# Side-chain changes in a minibinder against a bacterial CoA-binding domain protein

The target was a bacterial CoA-binding domain-containing protein, represented by a sequence that may cover only one domain: MGARFTNPSEEQIRALLKQVKTIAVVGLSASPSRPSYGVARALRGFGYRIIPVNPTVADVFGEKAYHSLPDLPGPVDLVDVFRESRHVAGLVDECISLKVPALWLQDGVLDEAAALRAREAGLTVIMDRCIYRDYARLLA

The starting design was a minibinder of 65 residues: SIYDLLSPEDRRKVAKVKFSPDDREDLKAVAQTIKELKESGKNPVELRNLQTFAKAFMQYFIRKQ

Co-folded model of the target and the binder:
Amino acid sequence: MGARFTNPSEEQIRALLKQVKTIAVVGLSASPSRPSYGVARALRGFGYRIIPVNPTVADVFGEKAYHSLPDLPGPVDLVDVFRESRHVAGLVDECISLKVPALWLQDGVLDEAAALRAREAGLTVIMDRCIYRDYARLLA
Amino acid sequence: SIYDLLSPEDRRKVAKVKFSPDDREDLKAVAQTIKELKESGKNPVELRNLQTFAKAFMQYFIRKQ
Repeated sequence: MGARFTNPSEEQIRALLKQVKTIAVVGLSASPSRPSYGVARALRGFGYRIIPVNPTVADVFGEKAYHSLPDLPGPVDLVDVFRESRHVAGLVDECISLKVPALWLQDGVLDEAAALRAREAGLTVIMDRCIYRDYARLLA
Repeated sequence: SIYDLLSPEDRRKVAKVKFSPDDREDLKAVAQTIKELKESGKNPVELRNLQTFAKAFMQYFIRKQ
């Protein structure tokens, strides 16, 4: 019997989005037709630096894409995930190892046990929400 | 059309928004993909994600004008 995952308050999410500067986007597509592309481009327009993490692309928005989180050249403030839910547990392990401060699982990306494990390890975790929609509601 | 995601009032407001060329291209690409996903019935999670993004995107620019 484990605790149920609940997202941080809107005030906590607002504070997080004001503090973050560099976001690694896992599953960032180079295709404008995909939600990861649209969200990431909008975040760039708000002033965030976007680092693509996707082994199938070379670059997005003029930024070099990295194959995985361990390949990143330096620390990031938040990892934003557009991958199927089955990948979340492994991504959580990587985020804990790399001491990533915040993990954002986009809408439809769900793993309650992994999310709880990440939070217990000290990460700020948001699950099943669109980071663009929250930014637009809370900061804009 | 993606405008069906909006209330009648917001549809009237979005008609007055002057999107940049890049934003217009993104919205067109998203709208076409939503149409294709609805027609095929494939990938309902991606359809929902795109609809959430498209609605939030349009509402953001309505508020900005």

The site comprised the target's P32–R34 loop, the following helix bearing P35, G38 and R41, a loop around D107, and a helix bearing Y132, R133 and A136. It thus mixed nonpolar surface with charges of both signs, and the binder met it with helices 2 and 3. All structures and binding outcomes described here were predicted computationally rather than measured. Each design was compared with the parent sequence, meaning the best one available at that point.

## 1. Design D23Q/T33Q/E46K

In the starting binder, D23 formed a salt bridge with target R41, T33 grazed target S33, and E46 paired with target R34 while resting against P35. When D23Q/T33Q/E46K was introduced, the predicted verdict for binding was severe impairment. No reliable pose emerged. Removing two salt bridges and placing a lysine near an arginine probably contributed, although the changes were not separated.

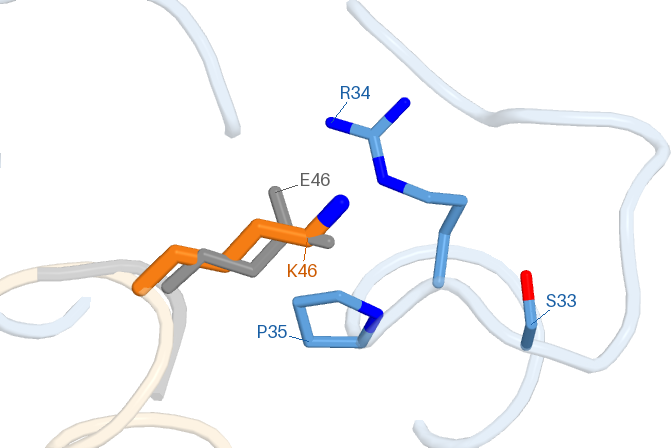
E46K laid onto the parent's pose near target S33, R34 and P35, with the old side chain gray, the new one orange and target residues blue. These views use one predicted model apiece and draw its polar contacts as dashes; the discussion ignores those that don't recur across predictions.

## 2. Design N49Q/T52Y

Binder N49 touched target P35 and D107 and hydrogen-bonded to the D107 backbone, while binder T52 lay against target R133. As a result of N49Q/T52Y, predicted affinity was gained, and both changes were carried forward.

Q49 kept the asparagine's contacts and also reached target F82, plausibly because of its extra methylene group, while Y52 settled against target D107. Elsewhere, binder A29 met target S33, V45 met target G108, and R48 formed a salt bridge with target D128. Neither change could be credited alone.

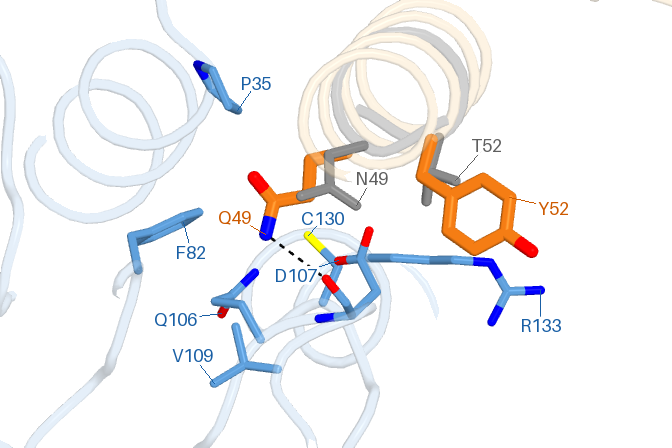
N49Q/T52Y among target residues including P35, F82, D107 and R133.

## 3. Design F53I

Binder F53 nestled against target G38, V39 and Y132. F53I left the binder's modeled hold on the target far looser than that of the parent sequence. The complex could not be placed with confidence. Glycine leaves a helix surface exposed, and a flat ring probably covered this patch better than a shorter, β-branched isoleucine could.

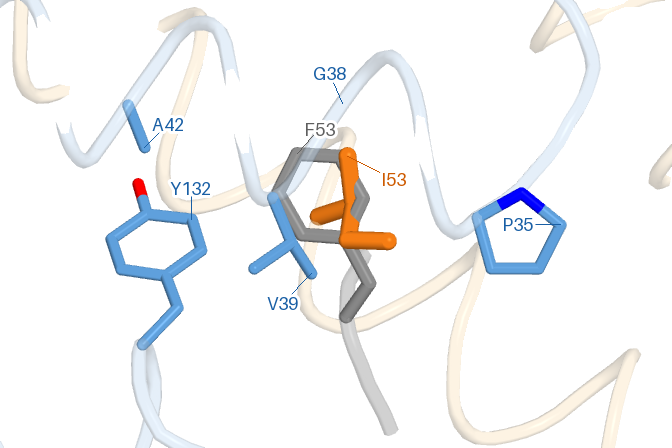
F53I beside target P35, G38, V39, A42 and Y132.

## 4. Design D26I/Q49D

Binder D26 formed a salt bridge with target R41, and Q49 contacted target P35, F82 and D107. The change modeled here was D26I/Q49D, and it appeared to impair binding greatly. There was no dependable pose to inspect. An aspartate side chain cannot donate a hydrogen bond as glutamine does and might be repelled by target D107, but a cost from D26I could not be excluded.

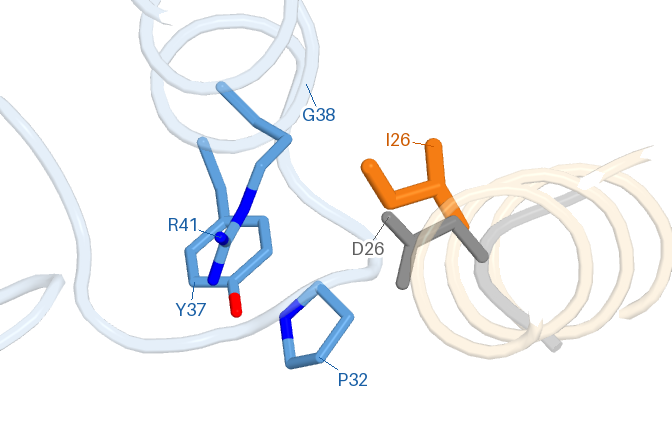
D26I beside target P32, Y37, G38 and R41.

## 5. Design Q49H/A56I/R63A

Binder Q49 bonded to the backbone of target D107, A56 sat against target Y132 and R133, and R63 brushed target A136 and R137. With Q49H/A56I/R63A, the computed verdict was a large loss of binding. The binder's placement became uncertain. Isoleucine may have crowded a space suited to alanine, or histidine may have missed the glutamine's hydrogen bond.

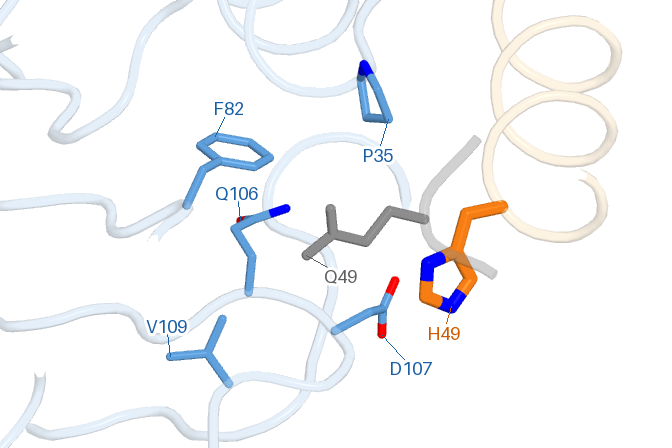
Q49H among target P35, F82, Q106, D107 and V109.

## 6. Design D26L

The parent sequence still paired binder D26 with target R41. As a result of D26L alone, affinity was predicted to rise, and this design became the parent sequence.

L26 lay against target P32, Y37, G38 and R41. Binder D22 recovered a backbone hydrogen bond to target R41, and binder T33 replaced A29 against target S33. The leucine's surroundings offered considerable nonpolar surface, and covering it was probably worth more than the salt bridge, particularly as binder D23 still paired with the same arginine.

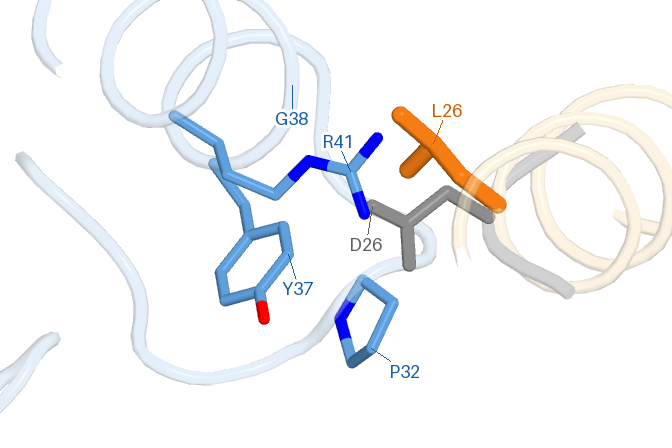
D26L beside target P32, Y37, G38 and R41.

## 7. Design D22P/R48K/F53H

Binder D22 made a backbone hydrogen bond to target R41, R48 paired with target D128, and F53 covered target G38, V39 and Y132. D22P/R48K/F53H left the predicted hold much looser.

K48 and H53 retained their predecessors' partners, but P22 scarcely reached target R41. Binder L26, A29 and T33 also lost contact with target R41, P32 and S33, respectively. Proline may have disturbed helix 2, and the more polar histidine may have suited the nonpolar patch poorly.

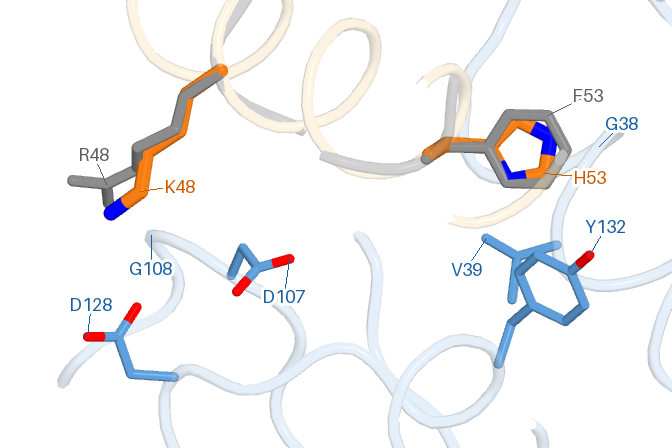
F53H and R48K with target residues including G38, V39, D128 and Y132.

## 8. Design L50M

Binder L50 rested on target P35. The model in this case carried L50M, which appeared to impair binding. M50 touched target S33 and R34 as well as P35, so the contacts did not explain the decline. One possibility was that flexible methionine cost more to hold in place than leucine.

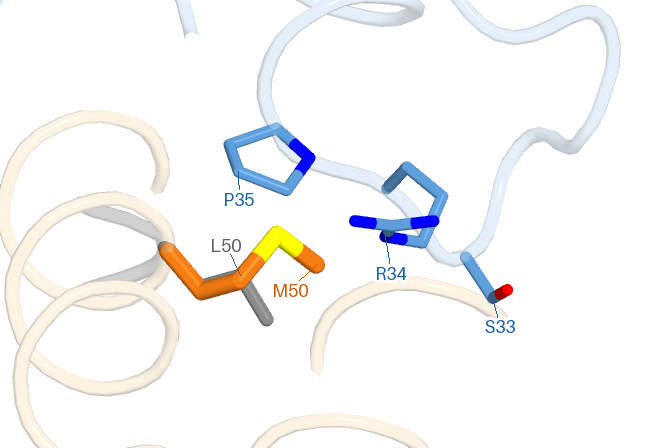
L50M beside target S33, R34 and P35.

## 9. Design Q49Y

Binder Q49 fitted among target P35, F82 and D107, bonding to the backbone of the last. When Q49Y was introduced, the predicted verdict was a steep fall in binding. No trustworthy arrangement of the complex was obtained. The rigid ring was probably too bulky here and unable to reproduce the amide's hydrogen bond.

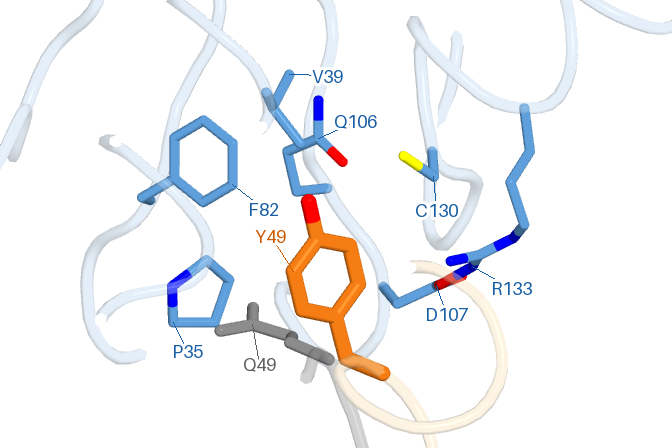
Q49Y among target residues including P35, F82, Q106 and D107.

## 10. Design E46W/R63G

Binder E46 lay against target R34 and P35, forming a salt bridge with the arginine, and R63 now hydrogen-bonded to the backbone of target A136. As a result of E46W/R63G, predicted affinity was neither appreciably gained nor lost, and the parent sequence was retained.

W46 still covered target R34 and P35, whereas G63 made no lasting contact. Binder R48 lost its bridge to target D128, and Q49 left target F82. These interactions were apparently dispensable, unless the broad tryptophan surface compensated for them.

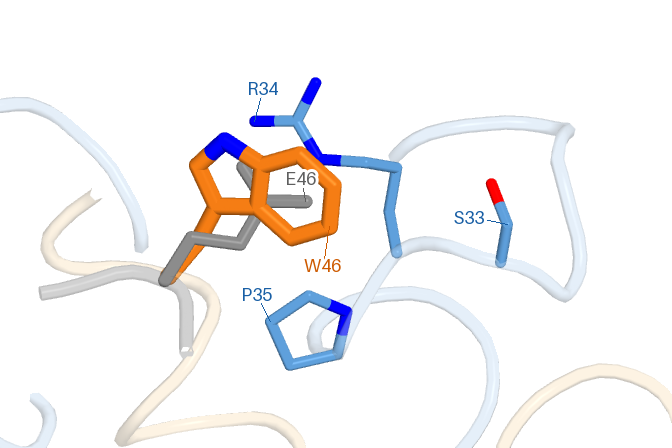
E46W beside target S33, R34 and P35.

## 11. Design V45T/R48Y/Q49N

Binder V45 touched target G108, R48 paired with target D128, and Q49 bonded to the backbone of target D107. V45T/R48Y/Q49N left the computed hold far looser than the parent's. The pose was unresolved. Asparagine had supported an interface in the starting design, so the loss may have reflected shortening this residue while also removing a charge and adding polarity nearby.

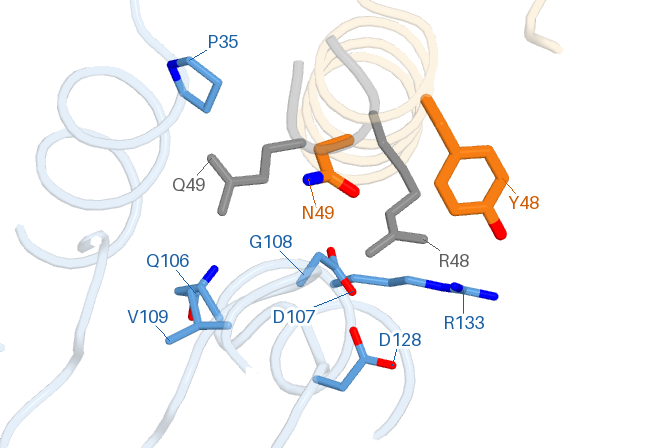
Q49N and R48Y with target residues including P35, D107, G108 and D128.

## 12. Design E46D/Q49V/L50K

Binder E46, Q49 and L50 all touched target P35, and E46 also paired with target R34. The combination modeled was E46D/Q49V/L50K, and it appeared to weaken binding sharply. No pose was credible enough to assign contacts. Valine's inability to make a side-chain hydrogen bond and lysine's charge near target R34 were both plausible causes.

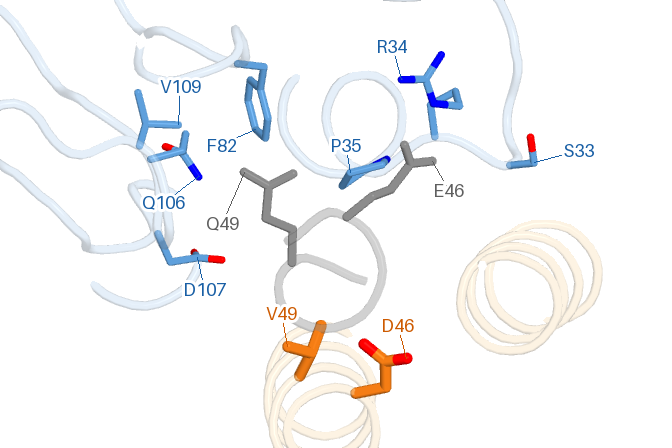
Q49V and E46D laid onto the parent's pose near target residues including R34, P35, F82 and D107.

## 13. Design L50A/F53I

Binder L50 covered target P35, and F53 covered target G38, V39 and Y132. With L50A/F53I, the expected verdict for binding was severe impairment. The binder found no well-defined position. F53I alone had produced a similar outcome, so the effect of trimming the leucine could not be judged.

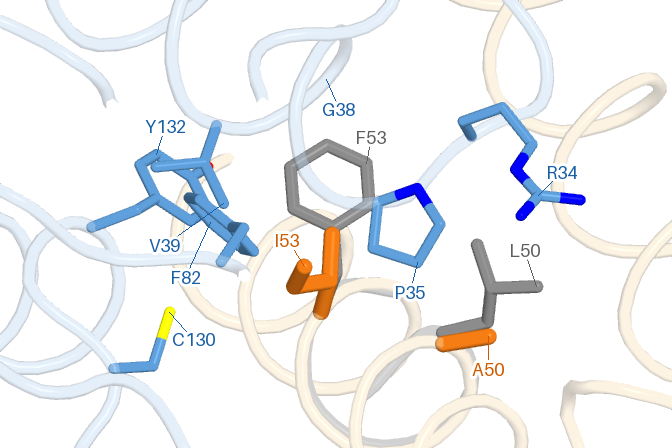
F53I and L50A with target residues including P35, G38, V39 and Y132.

## 14. Design E46T

Binder E46 contacted target P35 and formed a salt bridge with target R34. As a result of E46T, computed affinity was essentially unchanged, and the change was not adopted. T46 kept only the contact with target P35. The salt bridge therefore seemed to contribute little, as is common for ion pairs that compete with water.

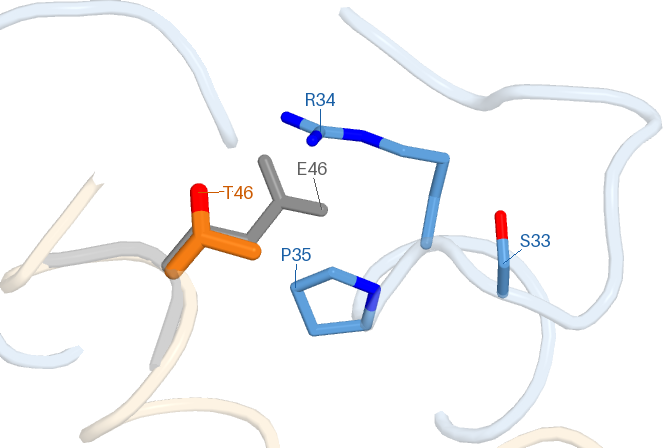
E46T beside target S33, R34 and P35.

## 15. Design E46Q/F57K

Binder E46 paired with target R34, while F57 leaned on target Y132. E46Q/F57K left the predicted hold about as it was, and the parent sequence stood.

Q46 hydrogen-bonded to target R34 and the S33 backbone. K57 still touched target Y132 but brought a like charge near target R41, and binder A29 lost contact with target P32. Either both positions were tolerant, or the new hydrogen bonds offset these costs.

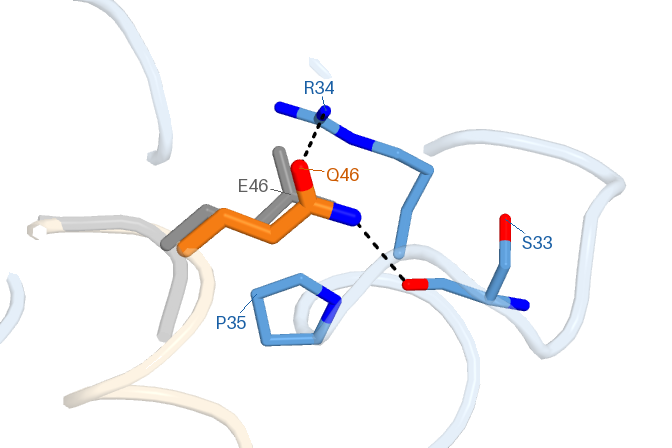
E46Q beside target S33, R34 and P35.

## 16. Design D23Y/F53L

Binder D23 formed a salt bridge with target R41, and F53 lay over target G38, V39 and Y132. What was modeled here was D23Y/F53L, and it appeared to impair binding severely.

L53 kept the ring's partners and added target P35, while Y23 only skimmed target A42. Binder D22 exchanged its backbone hydrogen bond to target R41 for a salt bridge, and F57 reached target G38, but L26 and T33 parted from target R41 and S33, respectively. Loss of the aspartate, the aromatic ring or both may have been responsible.

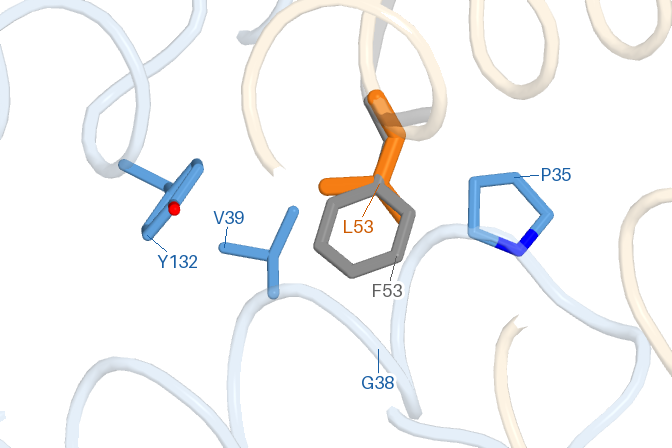
F53L beside target P35, G38, V39 and Y132.

## 17. Design Q49A

Binder Q49 touched target P35, F82 and D107 and bonded to the D107 backbone. When Q49A was introduced, the predicted verdict was impairment. A49 reached only target P35, although binder Y60 gained contact with target Y132. The decline was smaller than with Q49Y, suggesting that vacating this space cost less than overfilling it.

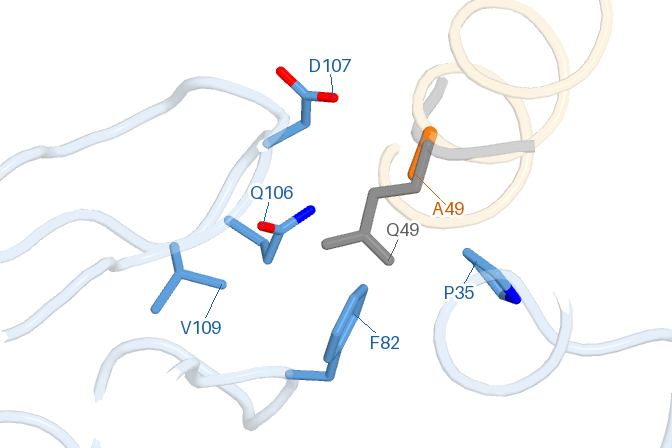
Q49A among target P35, F82, Q106, D107 and V109.

## 18. Design D22S/T33G/Y52E

Binder D22 made a backbone hydrogen bond to target R41, T33 rested on target S33, and Y52 lay against target D107. As a result of D22S/T33G/Y52E, predicted affinity was gained, and all three changes were kept.

S22 preserved the backbone bond, and G33 made only glancing contact with target S33. E52 formed a salt bridge with target R133, despite lying near the like charge of target D107. Binder R48 added a bridge to target D107, and L50 reached target S33. This network of opposite charges may have driven the gain, although no change was tested alone.

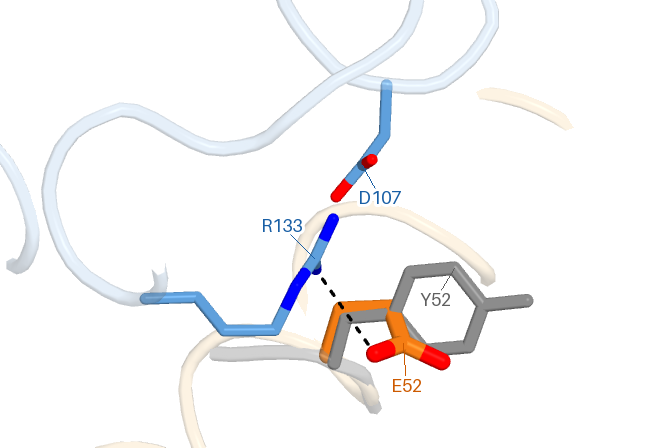
Y52E beside target D107 and R133.

## The resulting design and the preferences of the site

Design 18 was the best overall and was predicted to bind far better than the start. It carried D22S/D26L/T33G/N49Q/T52E, giving the sequence: SIYDLLSPEDRRKVAKVKFSPSDRELLKAVAQGIKELKESGKNPVELRQLQEFAKAFMQYFIRKQ

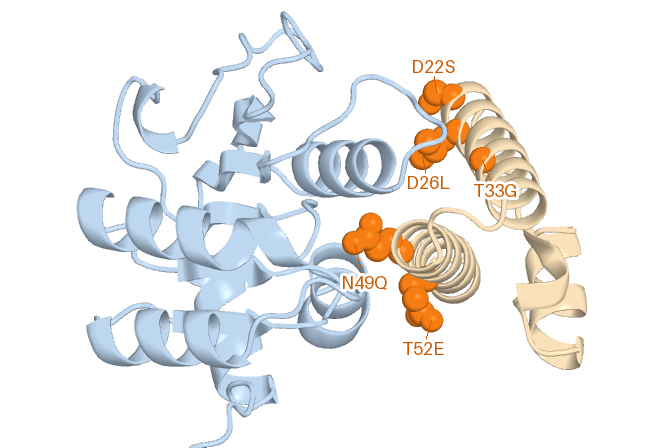
The whole final complex, with the target pale blue, the binder pale orange and side chains that differ from the start shown as orange spheres.

On binder helix 3, the predictions most clearly favored phenylalanine at position 53, over target G38, V39 and Y132, and glutamine at 49, within reach of target P35 and the D107 backbone. Leucine was preferred to methionine at 50. On helix 2, leucine at 26 suited the surface around target Y37 and G38 better than aspartate did.

Support was less direct for binder D23 opposite target R41, E52 opposite target R133, R48 opposite target D107 and D128, and a small residue at 56, since these positions changed only in combinations. Binder Y60 lay against target F46, A136 and A140 but was never varied. Binder position 46 tolerated several side chains, and 57 and 63 each accepted a change within a pair.

The predictions disfavored isoleucine at binder position 53 and either tyrosine or alanine at 49, and every combination that replaced F53 or Q49 also fared poorly. Overall, they favored well-fitted nonpolar side chains along the target helix bearing P35 and G38, an amide directed at the target's D107 backbone, and complementary charges around that core.